# Shaping a minibinder against a bacterial acetyltransferase

The target, a bacterial acetyltransferase of the isoleucine patch superfamily: MIYKIFWAIRAVIYAPFFGKFGFPSYLGRPIFLMGTRNVFIGKKVRIFPHLRMEVHRKGNIHIEDDVVISQNVHITSAGNLTIGKSSLILANVFITNIDHDYQELNQHIVKQEYLVNETIIGENCYIGMGAAIMAGTKLGKQCIVGANSVVKGAFPDYCVIVGAPAKMVKKYNFETQKWEKVK

The starting binder, 90 residues long: DDLDDIDDEDEDLFESLEESEDANIDAVIAVLRRIVKKYKNKGPFKEQKKFLKLDDIIEKLEKLKDDPDPDDEKIFDLFMEELYSSSEDN

Predicted complex (target, then binder):
């Protein structure tokens, strides 16, 4: 129990360097934080150790109330990035709204421009361990992302998304009240 | 980077205590006193409401030591209740 007090103390110490840091919240020891003045954390957010979180350029990150961020999560943003309330981000997940342009032949990719597309994770989502949420992804409410999936694109509320590249494999049918397979 | 104001020695201390089974109320008070002493006069912390409560929390934890055997749950509950007793979000 006492070890969680130190995570709470850390949150208090780090909070002035964030755009918002709601309470009660916990912060395990992070690996690397950059641009935290443009990071906005709600209340009851539980952040486990080894977070790497970076805001570049004019980007922002909004982590809404009651989000859990498990160990070794990596979040990068150069635009708008939102993790909706009550979502569970499992260990080793990567979330970004940044891509690199690669289309100019024989030009060093690092020198080509960032391609930024807003990424939104809706409320009450479950992001499975090791999944990658790629730039431009928009998940509705209560989307379930399978472990090690590579997700890009828009998905409606109440669906199950798996694979690399990820595809919707189930969706909730309100008429039958069941999670049903899709083709 | 503004986060460079946070001392690496404090992070090493936090990590060692987070991993220790021997951490007790004296360790919590010692960490809190160190943090308050080090940071209270720095700009970001002078007006931070949660930071300013740490002195009051230290005093209440000192009084809890008069209990001959405070368990970890009492320490945790006191700390969390005092830190978050305000209805204000900021």
């Amino acid at each position: 129990m006492i070890y969680k007090i130190f995570w709470a103390i850390r949150a208090v110490i780090y909070a002035p360097f964030f755009g918002k840091f709601g309470f009660p919240s916990y912060l395990g020891r992070p690996i690397f934080l950059m641009g935290t003045r443009n990071v906005f954390i709600g209340k009851k957010v539980r952040i486990f150790p080894h977070l790497r979180m970076e805001v570049h350029r004019k980007g922002n990150i909004h982590i809404e109330d009651d989000v859990v961020i498990s160990q070794n999560v990596h979040i990068t943003s150069a635009g708008n990035l939102t993790i909706g309330k009550s979502s569970l981000i499992l260990a080793n997940v990567f979330i970004t709204n940044i891509d690199h342009d690669y289309q100019e032949l024989n030009q060093h990719i690092v020198k080509q421009e960032y391609l930024v597309n807003e990424t939104i994770i809706g409320e009450n989502c479950y992001i499975g361990m090791g999944a990658a949420i790629m730039a431009g992804t928009k998940l509705g409410k209560q989307c379930i992302v399978g472990a090690n999936s590579v997700v890009k694109g828009a998905f409606p509320d109440y669906c199950v998304i798996v694979g690399a590249p990820a595809k919707m494999v189930k969706k909730y049918n309100f008429e039958t009240q069941k999670w049903e397979k899709v083709k | 980077d503004d986060l460079d104001d946070i001392d690496d020695e404090d992070e090493d201390l936090f990590e060692s205590l987070e991993e220790s089974e021997d951490a007790n109320i004296d360790a919590v008070i010692a960490v809190l006193r160190r943090i308050v002493k080090k940071y209270k006069n720095k700009g970001p912390f002078k007006e931070q409401k949660k930071f300013l409560k740490l002195d009051d929390i230290i005093e209440k934890l000192e009084k809890l030591k008069d209990d001959p055997d405070p368990d970890d749950e009492k320490i945790f509950d006191l700390f969390m209740e005092e830190l978050y007793s305000s209805s204000e979000d900021n």

The site is the target's largely hydrophobic N-terminal helical stretch, Ile2 to Phe17, with nearby loops carrying Phe23, Pro24, Arg29 and Arg37. The binder meets it with four helices and several loops. Every structure and outcome here is computed; nothing has been measured. Each design modifies the running best and is compared with it.

## The target's helical face and its flanking arginines

The first design is p.Asp5Glu + p.Phe76Met. Binder Asp5 grazes target Phe17, while Phe76, in helix 4, rests on target Met1, Lys4 and Ile5. The pair is predicted to be tolerated, with little change, and the start remains the running best. Glu5 still grazes, and Met76 loses only target Met1, so the chemistry stays similar.

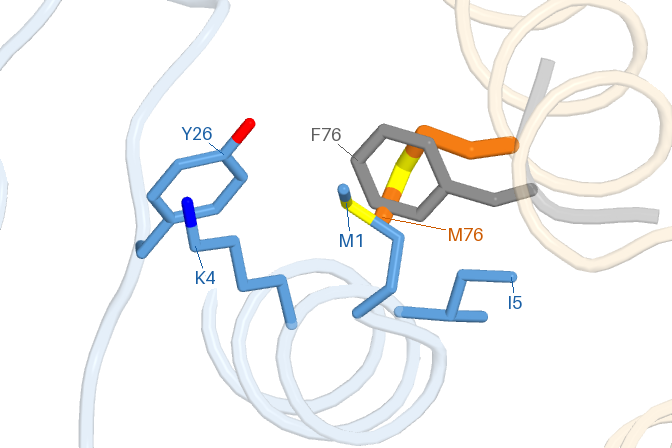
p.Phe76Met beside target Met1, Lys4 and Ile5, with the old side chain gray, the new one orange and target residues blue. Here and below, any dashes link polar atoms that lie close in one sampled model; the description keeps to bonds found in a majority of the models.

In p.Glu11Gln + p.Glu18Trp, both helix 1 glutamates form salt bridges with target Arg10; Glu11 also hydrogen-bonds to target Tyr14, and Glu18 to Trp7. Computed binding goes down, and no reliable bound arrangement emerges. Removing both of the arginine's acidic partners is a plausible cause.

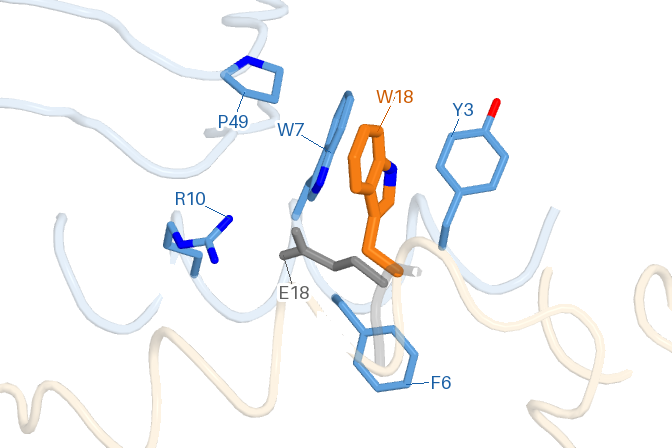
p.Glu18Trp near target Phe6, Trp7 and Arg10.

Next comes p.Leu3Ala + p.Leu54Asp. Binder Leu3 lies against target Tyr14, Phe17 and Leu33, and Leu54, in helix 3, brushes target Val12. This is predicted to weaken binding, and the binder's placement becomes uncertain. Alanine may cover too little, or aspartate may be ill-suited to greasy surroundings.

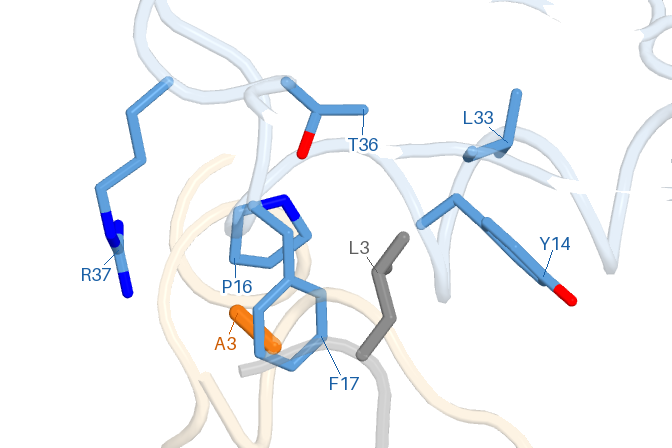
p.Leu3Ala, overlaid on the earlier pose, with target Tyr14, Phe17 and Leu33.

With p.Asp12Met + p.Val28Glu, the original aspartate pairs with target Arg29, and the helix 2 valine touches target Ile2 and Ile5. Computed binding falls sharply, leaving no trustworthy pose. A charge against two isoleucines is probably costly, though the lost salt bridge could contribute.

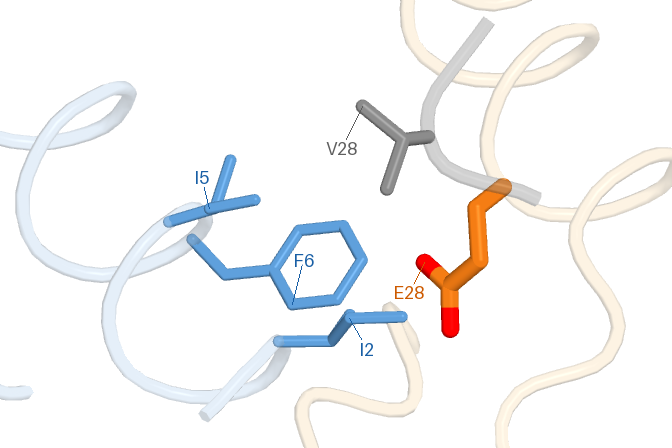
p.Val28Glu, overlaid on the earlier pose, with target Ile2, Ile5 and Phe6.

Design p.Glu11Arg + p.Phe79Met alters the glutamate beside target Arg10, Tyr14 and Arg29, and a helix 4 ring on target Ile5 and Ile9. It is predicted to be damaging, so the start stays. Met79 keeps both contacts, but Arg11 merely skims target Tyr14. Reversing the charge between two target arginines is the likelier problem.

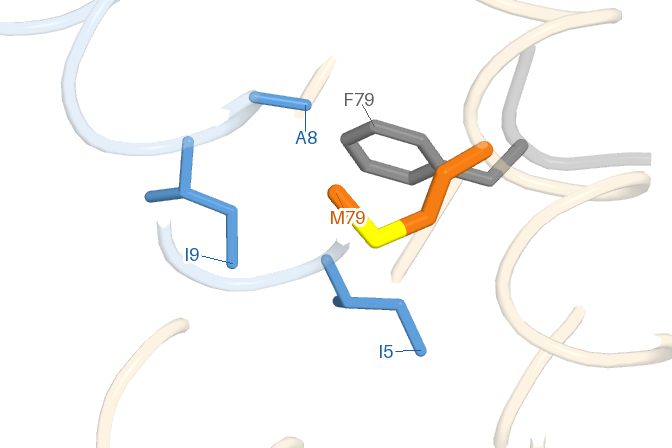
p.Phe79Met with target Ile5, Ala8 and Ile9.

## Around target Phe6, Tyr14 and Arg29

In p.Phe14Ile + p.Val31Leu, the binder's helix 1 phenylalanine contacts target Ile9, Arg10 and Ile13, and its helix 2 valine contacts target Phe6. The pair is predicted to strengthen binding greatly and becomes the running best. Ile14 turns to target Phe6, Leu31 spans Phe6 and Ile9, and binder Ala23 and Val28 also reach Phe6. Shrinking one side chain while lengthening its neighbour may let them enclose that ring, though neither earns the credit alone.

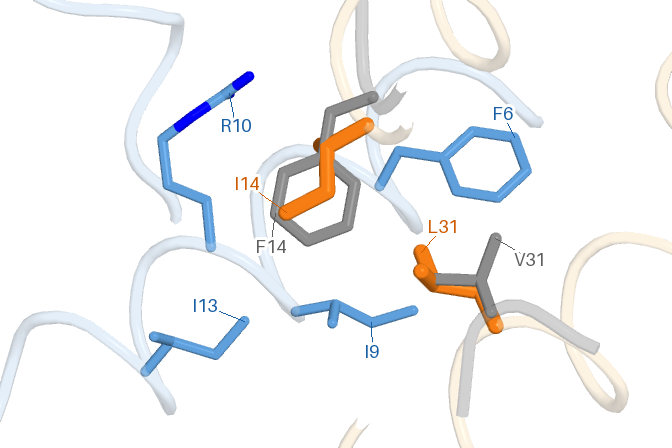
p.Phe14Ile + p.Val31Leu with target Phe6, Ile9, Arg10 and Ile13.

Then p.Asp2Ala + p.Glu15Ala changes two acids that pair with target Arg37 and Arg29, respectively. Computed binding hardly moves, and the running best stands. Ala2 touches target Phe17, and Ala15 still touches Arg29. These salt bridges seem dispensable, perhaps because water competes well for charges at an interface's edge.

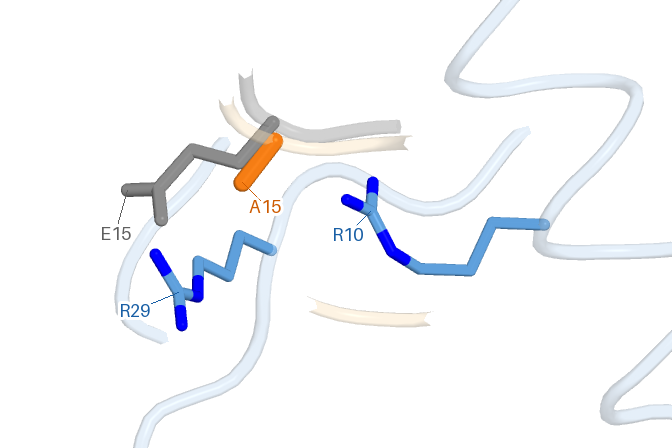
p.Glu15Ala near target Arg10 and Arg29.

Design p.Leu3Lys + p.Phe76Met revisits the leucine on target Tyr14, Phe17 and Leu33, and the ring on target Met1, Lys4, Ile5 and now Tyr26. It is predicted to weaken binding and is dropped. Lys3 moves to target Phe32, and binder Asp5 and Ile6 leave target Phe17. Met76 again loses only Met1 and was tolerated earlier, which points toward the lost leucine.

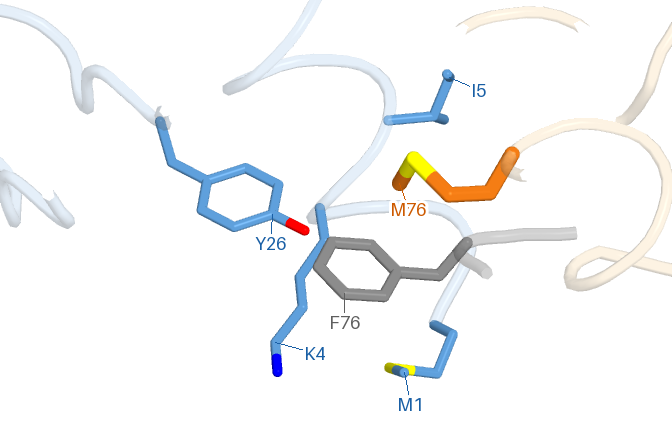
p.Phe76Met with target Met1, Lys4, Ile5 and Tyr26.

In p.Glu18Gln + p.Phe76Glu, that same binder ring changes alongside the glutamate linking target Trp7 and Arg10. Computed binding drops steeply. Gln18 keeps the hydrogen bond but cannot form the salt bridge, while Glu76 abandons its patch for target Pro24. Both lost charge pairing and lost hydrophobic cover could matter.

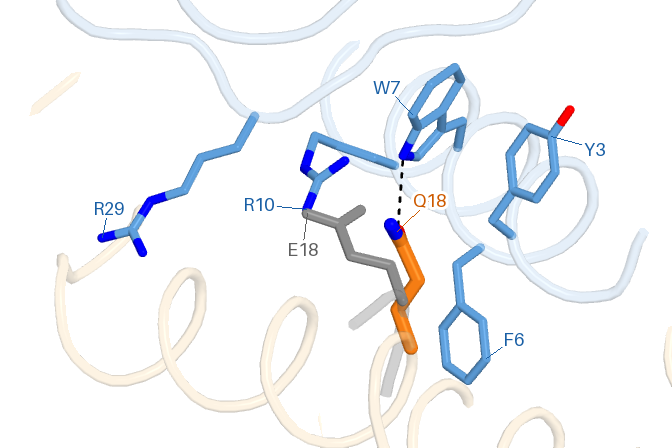
p.Glu18Gln with target Phe6, Trp7 and Arg10.

## Helix 4, its neighbours and the binder's ends

Design p.Phe76Tyr + p.Tyr84Phe adds a hydroxyl to the ring near target Ile5 and removes one from the ring on target Pro24. The exchange is predicted to be damaging. Tyr76 keeps only target Lys4 and Ile5, Phe84 adds target Phe23, and binder Ser87 loses its hydrogen bond to the Phe23 backbone. These shifts do not single out a cause.

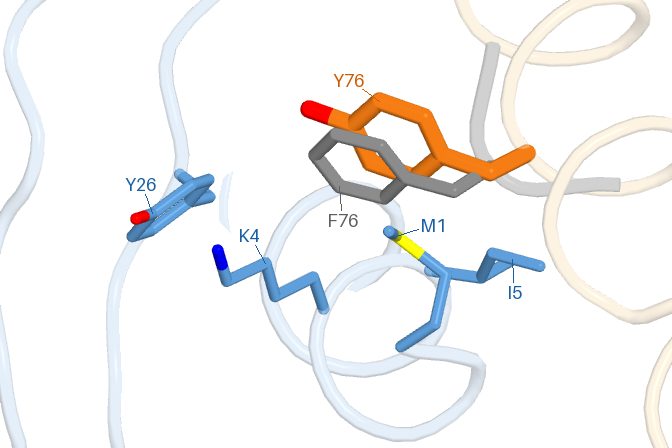
p.Phe76Tyr with target Met1, Lys4, Ile5 and Tyr26.

With p.Ile14Asp + p.Leu54Lys, the original side chains sit on target Phe6 and just within reach of target Val12. Predicted binding is much weaker, and the model finds no dependable placement. Both substitutions put charge beside hydrophobic surface, where shedding water is probably expensive.

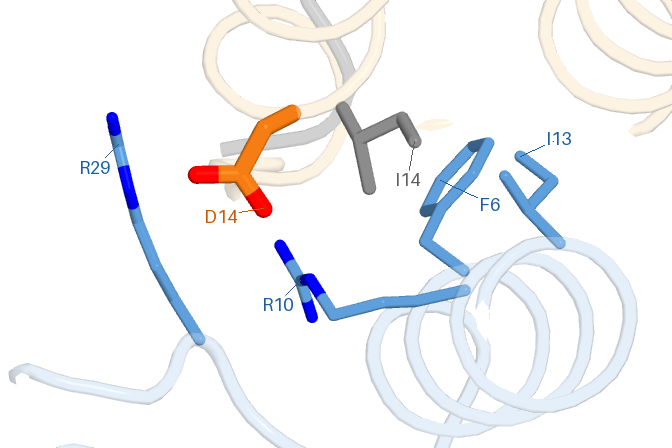
p.Ile14Asp, overlaid on the earlier pose, with target Phe6, Arg10 and Ile13.

In p.Glu73Asp + p.Ile75Thr, the binder's glutamate grazes target Met1 and its isoleucine rests on target Ile5. This is predicted to be severely damaging. Asp73 makes no lasting contact, and Thr75 only brushes target Ile2 and Ile5. Threonine offers less hydrophobic surface, and both newcomers may destabilize helix 4.

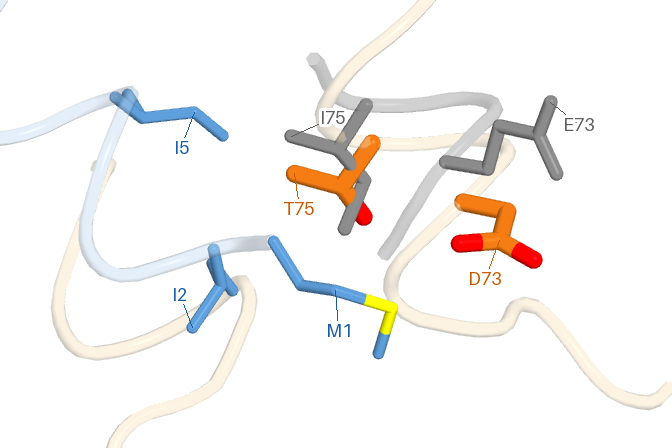
p.Glu73Asp + p.Ile75Thr with target Met1, Ile2 and Ile5.

Design p.Asp2Tyr + p.Glu73Trp replaces the acids by target Arg37 and Met1. Computed binding goes down. Tyr2 reaches target Phe17 and Trp73 covers Met1, while binder Glu11 loses packing against target Arg10. The tolerated alanine design also lost that packing and the Arg37 bridge, so the contacts leave this decline unexplained.

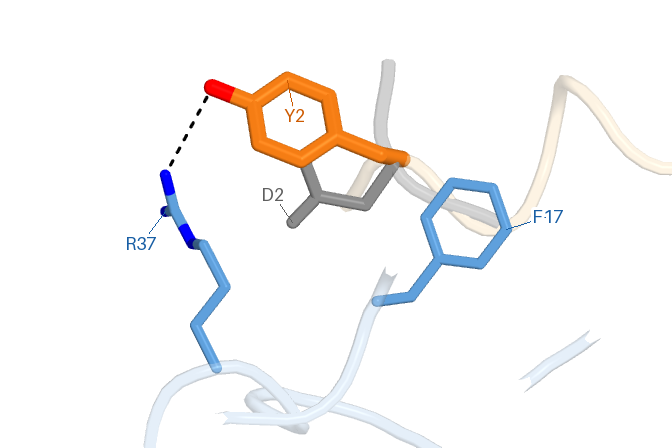
p.Asp2Tyr with target Phe17 and Arg37.

For p.Leu17Met + p.Ser87Asp, the leucine starts on target Phe6 and the serine hydrogen-bonds to the backbone of target Phe23. The pair is predicted to weaken binding, leaving the running best unchanged. Met17 keeps its contact, while Asp87 trades the hydrogen bond for a salt bridge with target Lys43. That may be a poor trade, or flexible methionine may fit less snugly.

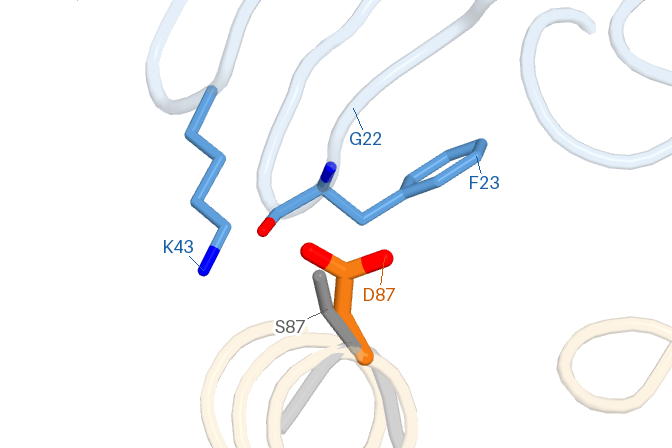
p.Ser87Asp with target Gly22, Phe23 and Lys43.

## Facing target Arg29, Val12 and Pro24

Design p.Glu15Arg + p.Phe76Tyr changes the acid paired with target Arg29 and the ring on target Met1, Lys4, Ile5 and Tyr26. Computed binding goes up, making this the running best. Arg15 lies against target Arg29 despite their like charges, and Tyr76 retains target Lys4 and Ile5. Arginines can stack, but the contacts do not really explain the gain. Tyr76 also appeared in a design predicted to be weaker, so it cannot simply take the credit.

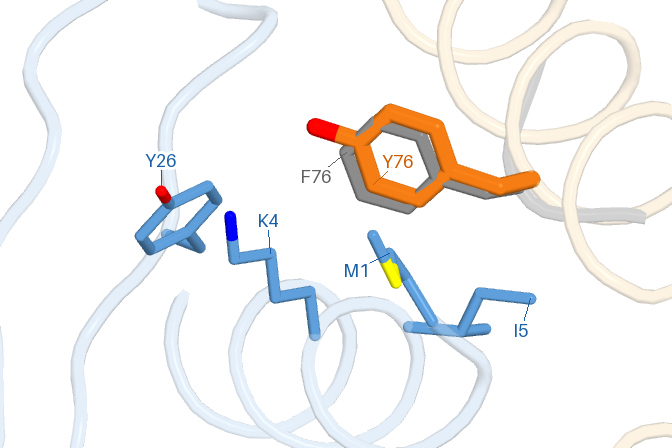
p.Phe76Tyr with target Met1, Lys4, Ile5 and Tyr26.

In p.Glu19Asp + p.Leu54Phe, the glutamate has no stable target contact, and the leucine now sits on target Val12. The pair is predicted to be advantageous and becomes the running best. Asp19 also lacks steady contact, whereas Phe54 spans target Ile9 and Val12. Binder Glu18 and Gln48 gain hydrogen bonds to the backbones of target Arg29 and Val12, respectively. Fuller hydrophobic packing is a likely reason, consistent with the predicted declines in both designs with a charge at position 54.

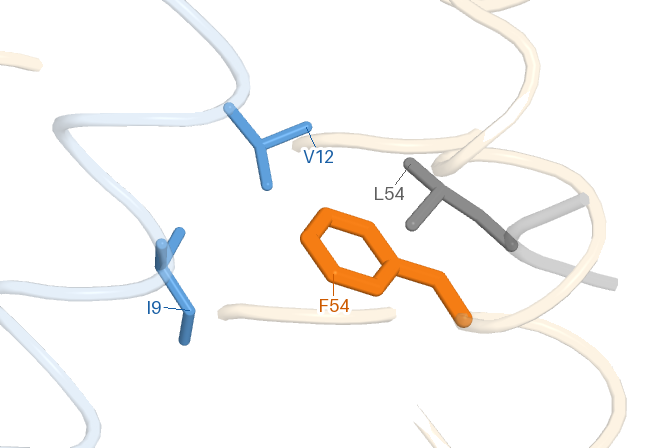
p.Leu54Phe with target Ile9 and Val12.

With p.Ala23Ile + p.Tyr84Phe, the alanine touches target Phe6, while the tyrosine lies on target Phe23 and Pro24 and hydrogen-bonds to the Ser25 backbone. Computed binding declines, and the pair is dropped. Ile23 adds target Ile2 and Tyr3 and Phe84 adds Ala8, but the hydrogen bonds to target Ser25 and Arg29 disappear. Both Phe84 designs fare worse, suggesting that the hydroxyl helps, though neither isolates it.

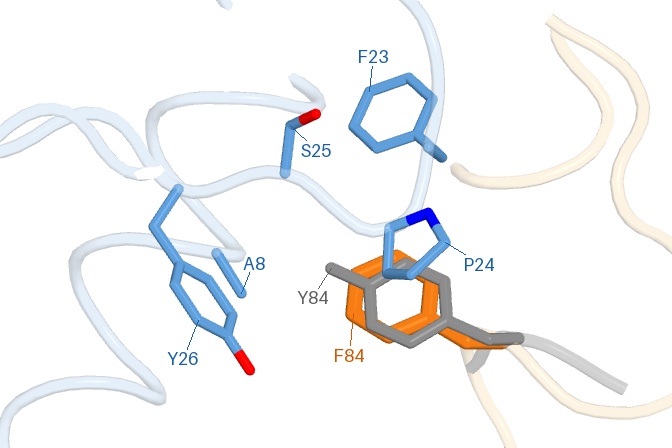
p.Tyr84Phe with target Ala8, Phe23, Pro24 and Ser25.

## What this target wants

The overall best carries p.Phe14Ile + p.Glu15Arg + p.Glu19Asp + p.Val31Leu + p.Leu54Phe + p.Phe76Tyr. It is predicted to bind far better than the start, with a confidently modelled interface.

Its sequence: DDLDDIDDEDEDLIRSLEDSEDANIDAVIALLRRIVKKYKNKGPFKEQKKFLKFDDIIEKLEKLKDDPDPDDEKIYDLFMEELYSSSEDN

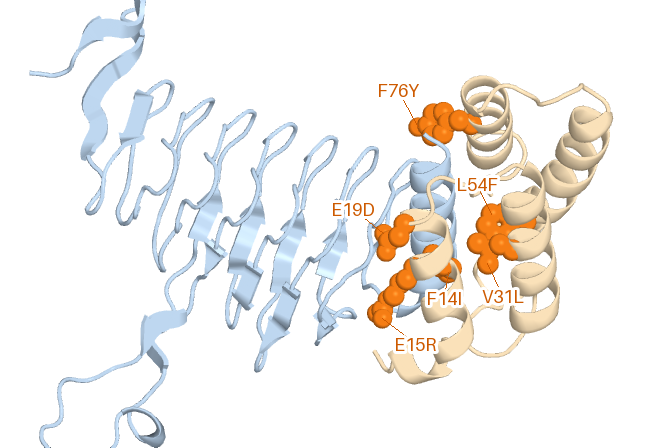
The final complex, with the target pale blue, the binder pale orange and side chains that differ from the start as orange spheres.

The predictions favor close hydrophobic cover of the target's helical face: binder Ile14, Leu17, Val28 and Leu31 around target Phe6, Phe54 across target Ile9 and Val12, and Leu3 on target Tyr14 and Phe17. In helix 4, they favor keeping Ile75 and Phe79, with a large uncharged residue at 76.

Among polar contacts, they favor binder Glu11 and Glu18 beside target Arg10, and Tyr84 with its hydroxyl. The acids at binder positions 2 and 15 look optional. Since every substitution came paired, these preferences remain inferences. The predictions argue against charges at binder positions 3, 14, 28, 54 and 76, and against adding bulk at the edges merely to touch more of the target.